# Replacements in a nanobody directed at a Eubacteriales recombinase family protein

The nanobody (VHH) described here covers a surface formed by β-strands, a helix and neighbouring loops on a recombinase family protein from Eubacteriales. This surface mixes aliphatic side chains with acidic and other polar groups. All structures and binding effects below are computed predictions, not experimental findings.

Target sequence: METPVRIAIYTRVDTADQADIAFNFQERLLEAYAKKQGYEVVVSIRDIGNGLSCDRLGLNALLEISPHQVQGVLVKNVDRIGRDLIQVKNWIEQFETPGRKVLSMDDSMTFIRAIQRS

Starting nanobody: QVQLVESGGGLVQPGGSLRLSCAASGSTSGILIMGWYRQAPGEQRESVASMLLRYVPDYADSVKGRFTISRDNAKNTVALQMNSLKPEDTAVYYCHAFSYSGGRMEHYWGQGTQVTVSS

Computed backbone of the complex, before any changes:
């Protein structure tokens, strides 16, 4: 039996206040979307931070996982990764360089793909 | 912090088997990856096998089909079943853990256990 594409889901909230509720909501959305797409969610990574820096522990932990174990990361939208476009682009390049993919539920990754070519 | 204790190393003939075990203790709730590295004399330490949580193994090409990693998150143990051993598998084997929790990201290493494959 072939194993489906294995992904991580990544969630971020700005502050620790009510973080568990916000994480649970994002995770349920992402898991439902992943199921519809045929992705297997094997790990969920949570981060707390305002998005102004992509030097964040959860994003760094994603870089530690082998591309053979996780072939992609799914986010609600790109601003979950960060709010500084240059830093977001740089992190995505680091994650994707060994052949993994960043995926978004919305079309915000379409914009990122356009600027990666420039 | 996390302490890792390996066991199960030893001397075997080519074609033989060994089972390594590693137990993690301390602040273990954040451990995301457990696995095994090895280092032969004069060589760099290399990854052998790892387990993401309890589900997703990864193996070095040189050991695929011969070695099997398993992990019990409830006991915080990882085991490496090594079959069809070859002289080139001779090395010190190190248990490794990667932890992500509570604003911390850490790598932990065991003290190592010797595996020798020789006639």
């Amino acid at each position: 039996m072939e194993t489906p594409v294995r992904i991580a889901i990544y969630t971020r909230v700005d502050t620790a206040d009510q973080a568990d509720i916000a994480f649970n909501f994002q995770e349920r959305l992402l898991e439902a979307y992943a199921k519809k797409q045929g992705y297997e969610v094997v790990v969920s990574i949570r981060d707390i931070g305002n998005g102004l820096s992509c030097d964040r522990l959860g994003l760094n932990a994603l870089l530690e996982i082998s591309p053979h174990q996780v072939q992609g990361v799914l986010v609600k939208n790109v601003d979950r990764i960060g709010r500084d476009l240059i830093q977001v682009k740089n992190w995505i390049e680091q994650f994707e360089t060994p052949g993994r993919k960043v995926l978004s539920m919305d079309d915000s990754m379409t914009f990122i793909r356009a600027i990666q070519r420039s | 912090q996390v302490q890792l204790v390996e066991s199960g190393g030893g001397l075997v003939q080519p074609g033989g088997s060994l089972r390594l075990s590693c137990a993690a203790s301390g602040s273990t709730s954040g451990i995301l990856i457990m696995g095994w590295y090895r280092q032969a004399p004069g060589e760099q330490r290399e990854s052998v096998a790892s387990m993401l949580l309890r589900y997703v193994p990864d193996y070095a090409d040189s050991v695929k089909g011969r070695f099997t990693i398993s992990r019990d998150n409830a006991k915080n143990t990882v085991a490496l079943q090594m079959n069809s051993l070859k002289p080139e598998d001779t090395a010190v084997y190190y248990c490794h853990a990667f932890s992500y929790s509570g604003g911390r990201m850490e790598h932990y290493w065991g003290q190592g256990t010797q595996v020798t494959v020789s006639s």

Numbering is sequential along each chain, without an antibody scheme. In the starting model, binder L32 and I33 in CDR1 rest against target I65. CDR2 gathers around target Q69 and extends to target R6, V42, V43, S66 and H68. CDR3 lies along the target helix spanning L57 to E64, with binder Y100 also reaching the adjacent strand. Every replacement is in the binder, and each mutant is made from and compared with the current lead, the best design up to that point.

## L53M and V56Q

Together, L53M and V56Q are predicted to be highly damaging. In the starting design, binder L53 contacts target V43, while V56 sits among target R6, V42 and Q69 and makes a backbone hydrogen bond to Q69. The mutant cannot be placed reliably on the target. A longer, polar glutamine may suit the valine's site poorly, but its effect cannot be separated from that of L53M.

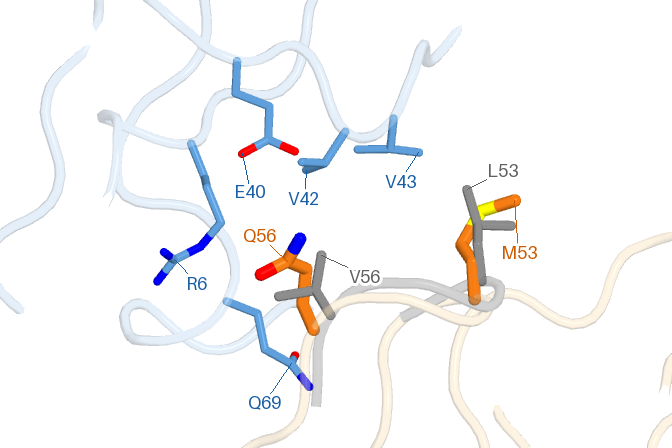
V56Q and L53M beside target R6, E40, V42, V43 and Q69, with old side chains in gray, new ones in orange and target residues in blue. Each close-up shows one of several predicted models, with close polar atoms joined by dashes; the text counts only contacts that most of the models share.

## Y55R

The Y55R mutant outperforms the starting design in silico. The tyrosine has no stable partner, whereas arginine forms a salt bridge with target E40, hydrogen-bonds to the backbone of V41 and leans against V42. A long, positively charged side chain plausibly helps here by reaching an acidic edge of the site. Y55R is carried forward.

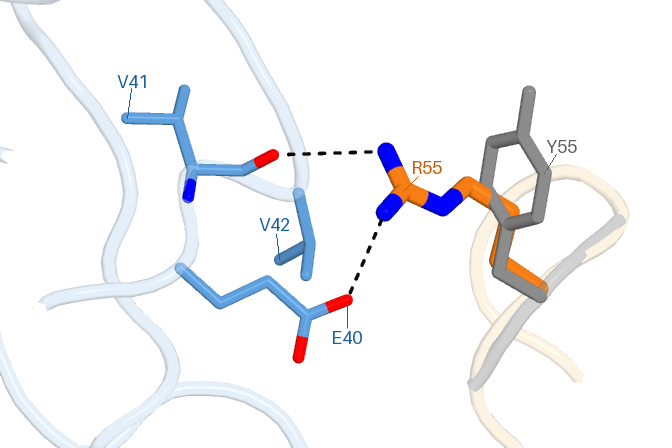
Y55R with target E40, V41 and V42.

## S50Y and L53F

Combining S50Y with L53F is predicted to weaken binding severely. Binder S50 hydrogen-bonds to target Q69 in the current lead, and L53 meets target V43. No dependable pose emerges with both enlarged to aromatic residues, so crowding of CDR2 is a possible but unconfirmed explanation.

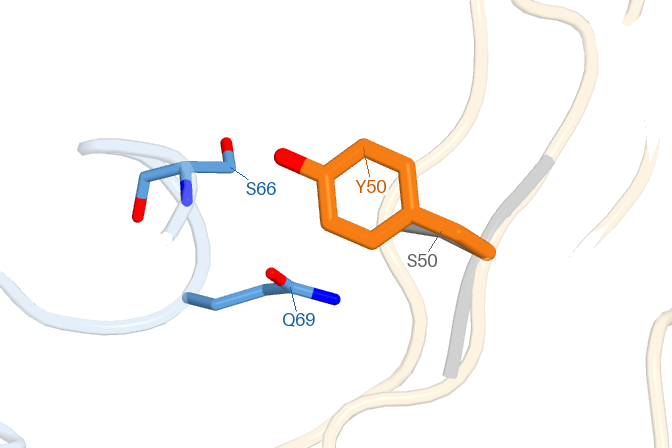
S50Y, overlaid on the earlier design's pose, with target S66 and Q69.

## M51Q and Y100M

The M51Q and Y100M mutant underperforms by a wide margin in silico. Binder Y100 lies against target I45, L57, G58 and A61, and hydrogen-bonds to D47 and the backbone of R46. Methionine retains only the L57 and A61 contacts, although binder L52 gains one with target V43. Binder position 51 merely grazes target Q69 either way, so the loss of the tyrosine's ring and hydroxyl is the likelier cause.

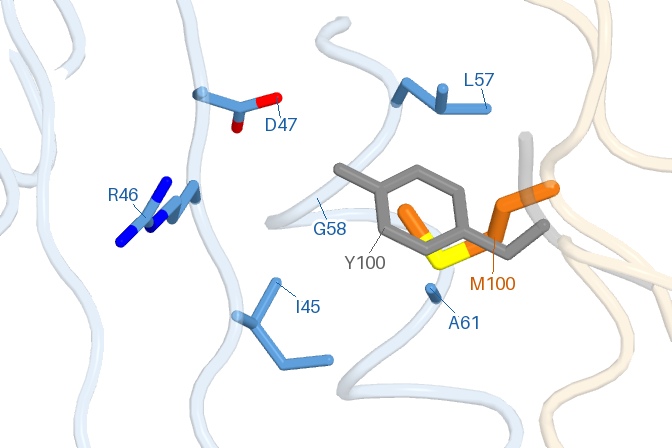
Y100M with target I45, R46, D47, L57, G58 and A61.

## R55F and D58Y

R55F with D58Y is predicted to be strongly damaging. Phenylalanine gives up the arginine's contacts with target E40, V41 and V42. Tyrosine stays against target H68 and Q69 but lacks the aspartate's hydrogen bonds to S66 and H68. Polar interactions thus disappear at two points in CDR2, and either loss could contribute.

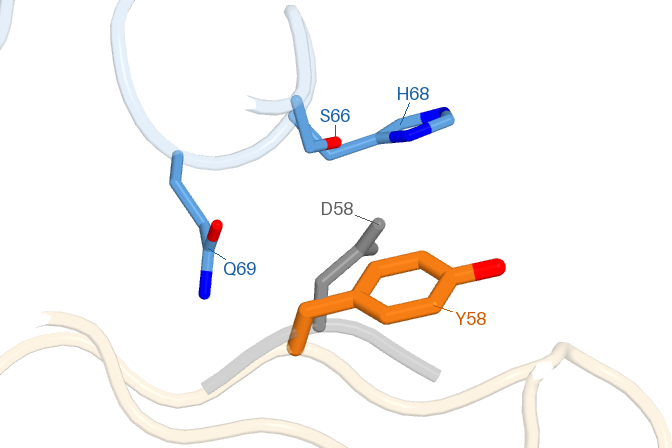
D58Y with target S66, H68 and Q69.

## F98I and Y100F

Predicted binding falls sharply with F98I and Y100F. At binder position 98, isoleucine keeps the contact with target E64 but not A61. Binder F100 still meets target I45, L57 and G58, but loses A61 and the hydrogen bonds to R46 and D47, suggesting that a ring alone may be insufficient. Elsewhere, binder M105 gains target E64, binder L32 leaves target I65, and binder R55 leaves target V41 and V42. The penalty therefore cannot be assigned to the missing hydroxyl alone.

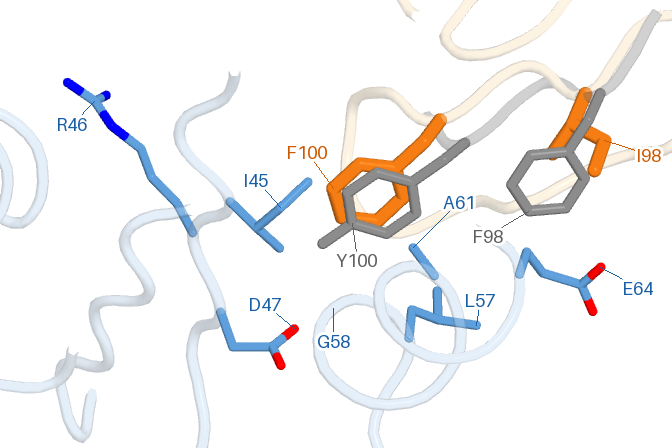
Y100F and F98I with target I45, R46, D47, L57, G58, A61 and E64.

## R55Y and F98E

The mutant carrying R55Y and F98E greatly underperforms in silico. Its position on the target is uncertain. The reversion removes the charge that pairs with target E40, and F98E puts a carboxylate where a ring contacts target A61 and E64. Repulsion from E64 may compound the cost of undoing Y55R.

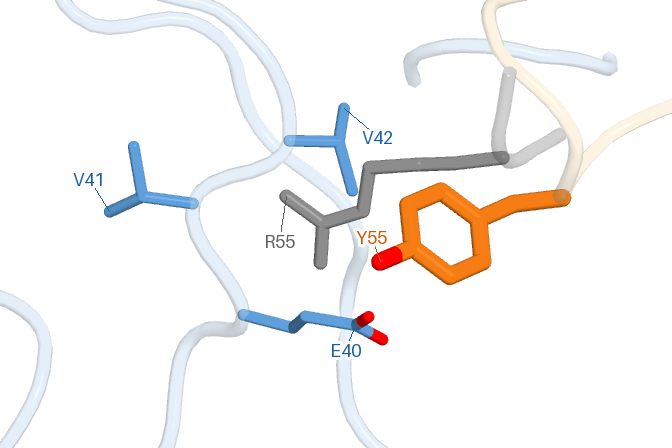
R55Y with target E40, V41 and V42.

## L52F and R104P

L52F paired with R104P is predicted to weaken binding greatly. In the current lead, binder L52 fits against target I65 and Q69, while R104 only brushes target L57. Phenylalanine might overfill the leucine's space, or proline might distort CDR3, but the mutant yields no trustworthy complex in which to tell these apart.

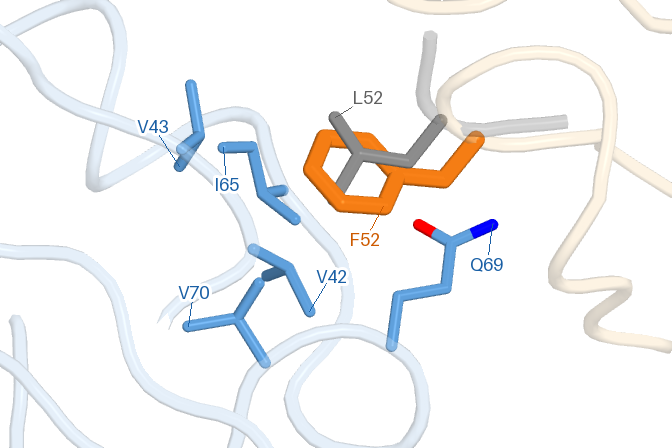
L52F with target V42, V43, I65, Q69 and V70.

## I33L and H107P

A large predicted loss follows I33L and H107P. Binder residue 33 shifts from target I65 to E64, and residue 107 loses its marginal contact with E64. These small changes do not clearly explain so large an effect, although trading an aliphatic partner for an acidic one or constraining the CDR3 backbone could each be costly.

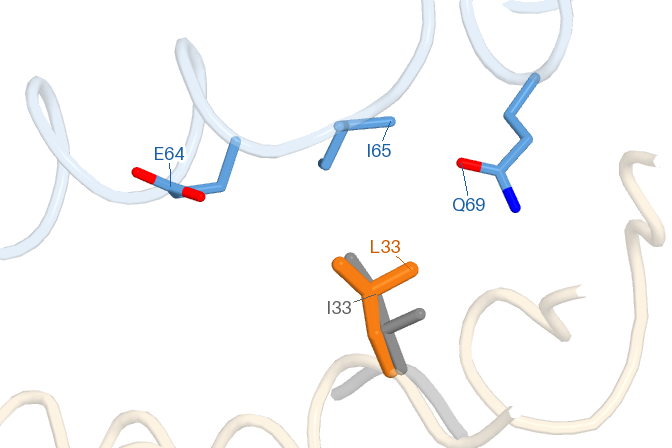
I33L with target E64, I65 and Q69.

## L32I and H107Y

L32I and H107Y are jointly predicted to be very damaging. Binder Y107 gains a hydrogen bond and closer contact with target E64, but I32 gives up target I65 and only skims I45. Binder R55 also loses target V41 and V42. The new hydrogen bond apparently does not compensate for the other changes.

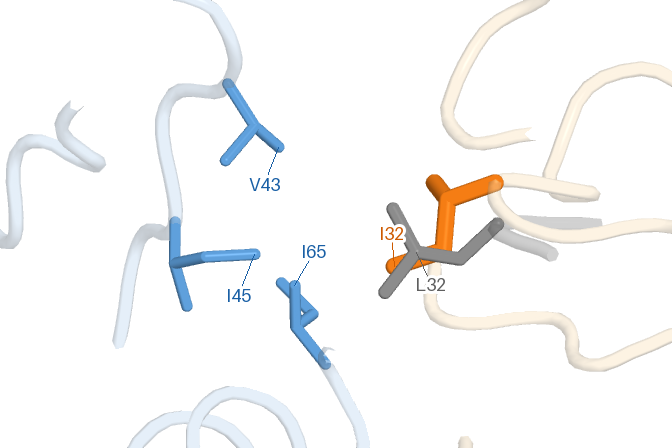
L32I with target V43, I45 and I65.

## D58Y

On its own, D58Y is predicted to weaken binding severely. Tyrosine again lies against target H68 and Q69 without the hydrogen bonds to S66 and H68. This replacement is thus harmful even without R55F. The target loop appears to favor a compact hydrogen-bond acceptor over a broad aromatic surface.

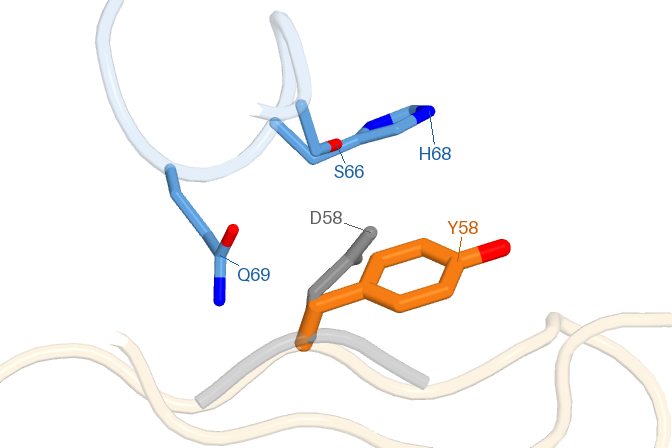
D58Y beside target S66, H68 and Q69.

## F98L and M105F

With F98L and M105F, the nanobody underperforms heavily in silico. Binder F98 and M105 together cover target N60, A61 and E64 on the helix, and the mutant has no reliable binding geometry. A rigid ring at position 105 may fit less readily than flexible methionine, though this pair does not isolate it.

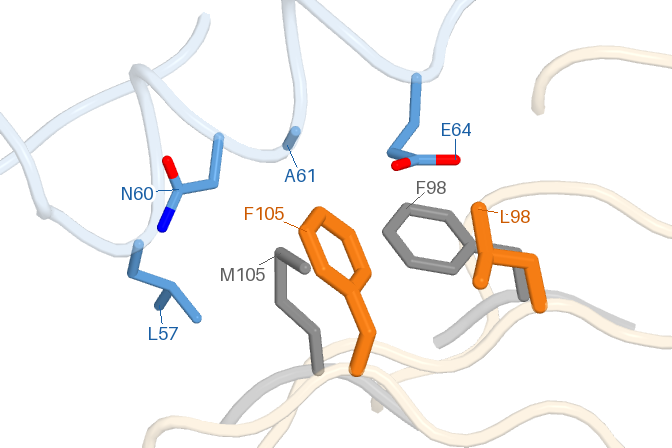
M105F and F98L with target L57, N60, A61 and E64.

## V56G and Y100K

The combination of V56G and Y100K is predicted to be severely damaging. Glycine removes the side chain that meets target R6, V42 and Q69, while lysine removes the aromatic ring between the target's strand and helix. No convincing pose is obtained, so there is no evidence that lysine pairs with nearby target D47.

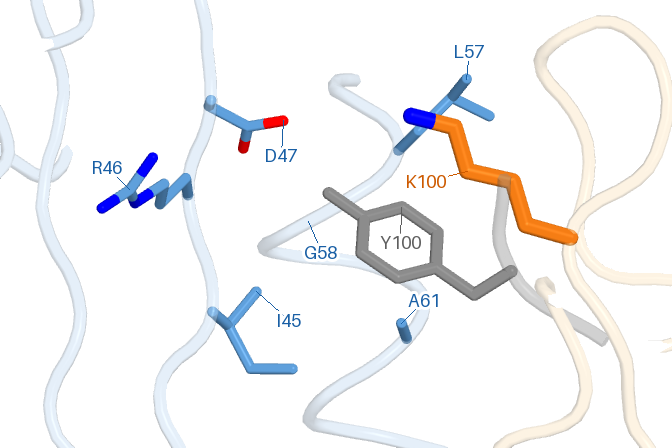
Y100K, overlaid on the earlier design's pose, with target I45, R46, D47, L57, G58 and A61.

## V56I and F98L

V56I together with F98L is predicted to strengthen binding. Binder I56 preserves the contacts with target R6, V42 and Q69, including the backbone hydrogen bond, and its extra carbon may fill the site better. Binder L98 keeps target E64 but loses A61. Meanwhile, binder I33 gains target E64, and binder R55 releases target V41 and V42.

The contacts do not establish which replacement helps, but F98L is evidently acceptable in this setting, which casts more suspicion on M105F in the earlier pair. Both replacements join Y55R in the current lead.

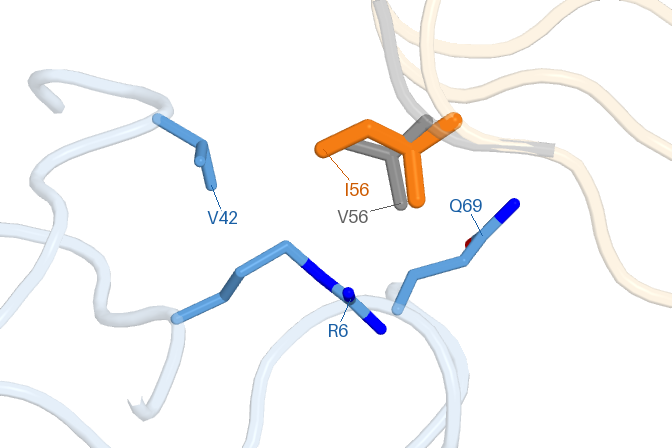
V56I with target R6, V42 and Q69.

## R54P and M105L

R54P and M105L are predicted to be advantageous as a pair. Binder L105 retains target N60 and A61 and adds L57, a suitable nonpolar partner. Binder position 54 has no persistent contact before or after, so any effect of proline is presumably indirect, perhaps through the shape of CDR2. The gain comes despite binder L32, I33 and L53 losing contact with target I65, E64 and V43, respectively. Both replacements are kept.

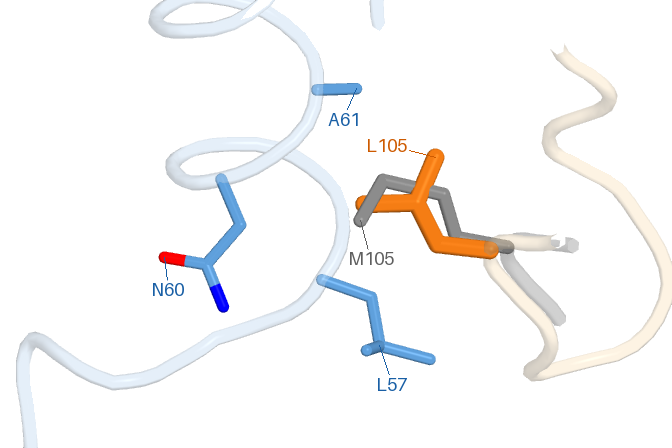
M105L with target L57, N60 and A61.

## R55N and P57N

R55N with P57N is predicted to be tolerated, leaving binding about unchanged. Binder N55 loses the salt bridge to target E40, and binder residue 57 stays at the fringe of target Q69. The salt bridge may be dispensable in this background, where arginine already lacks its other contacts, or P57N may offset its loss. Neither replacement is adopted.

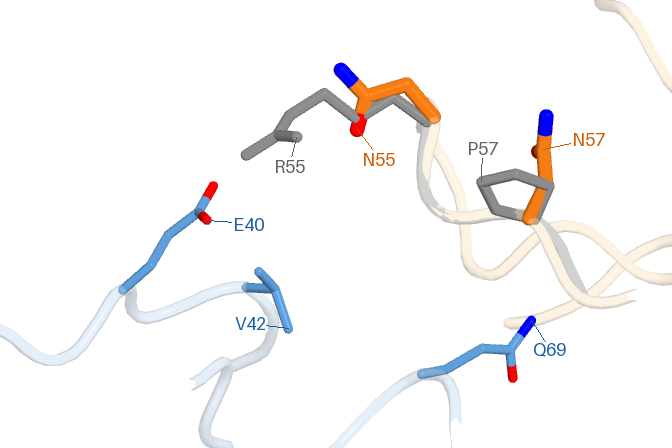
R55N and P57N with target E40, V42 and Q69.

## I56V and L105M

The double reversion I56V and L105M underperforms the current lead in silico. Valine keeps the same partners as isoleucine, methionine exchanges target L57 for E64, and binder L32 regains target I65. Because binder P54 and L98 remain, the result suggests that I56, L105 or both contribute to the earlier gains.

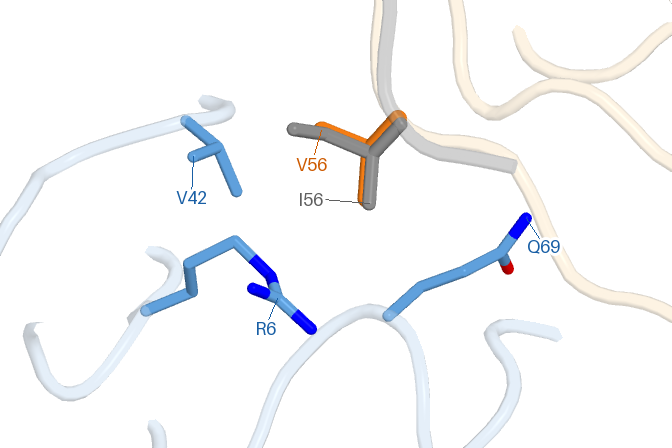
I56V with target R6, V42 and Q69.

## I56S and D58E

Binding is predicted to weaken drastically with I56S and D58E. The mutant's placement is too uncertain for new contacts to be assigned. Serine offers little nonpolar surface to target R6, V42 and Q69, and glutamate, despite keeping the charge, may be too long to reproduce the hydrogen bonds to target S66 and H68. The current lead is retained.

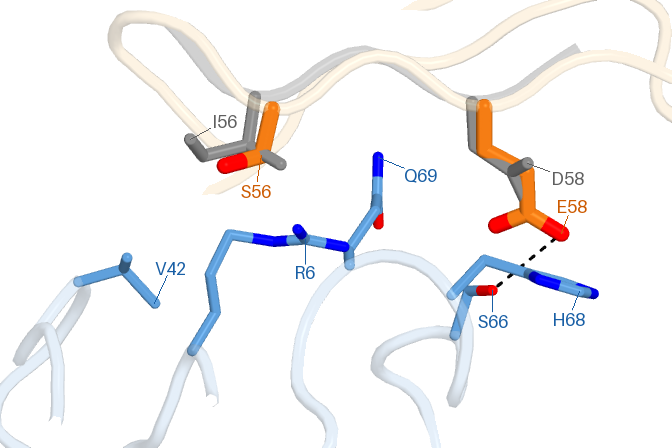
D58E and I56S with target R6, V42, S66, H68 and Q69.

## The design carrying R54P, Y55R, V56I, F98L and M105L

The best design overall combines these five replacements. It far outperforms the starting nanobody in silico, and its interface is modelled with confidence.

Final nanobody: QVQLVESGGGLVQPGGSLRLSCAASGSTSGILIMGWYRQAPGEQRESVASMLLPRIPDYADSVKGRFTISRDNAKNTVALQMNSLKPEDTAVYYCHALSYSGGRLEHYWGQGTQVTVSS

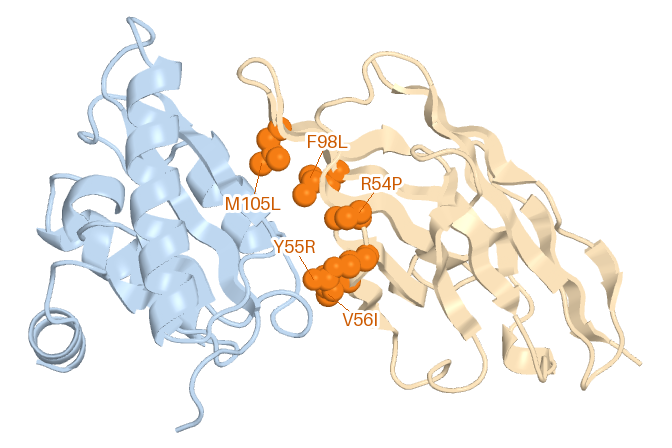
The whole final complex, with the target in pale blue, the binder in pale orange and side chains that differ from the start as orange spheres.

## What the predictions favor against this target

In CDR3, the predictions favor tyrosine at binder position 100, where it spans target I45, L57 and G58 and hydrogen-bonds to D47 and the backbones of R46 and G58. Leucines at binder positions 98 and 105 suit the target helix, although neither is tested alone.

In CDR2, they favor aspartate at 58 for hydrogen bonds to target S66 and H68, and a branched aliphatic residue at 56, isoleucine in the best design. Binder S50 and L52 complete the contacts around target Q69, while L32 and I33 in CDR1 cover target I45 and I65. Arginine at binder position 55, facing target E40, is preferable to tyrosine, but its salt bridge does not appear essential.

The clearest replacement to avoid is D58Y. Paired mutants also argue, less directly, against replacing Y100, placing glycine or a polar residue at 56, introducing an acid at 98, and putting aromatic bulk at 50, 52, 53 or 105. Overall, the predictions favor keeping the hydrogen bonds of binder D58 and Y100 and surrounding them with closely fitting aliphatic side chains.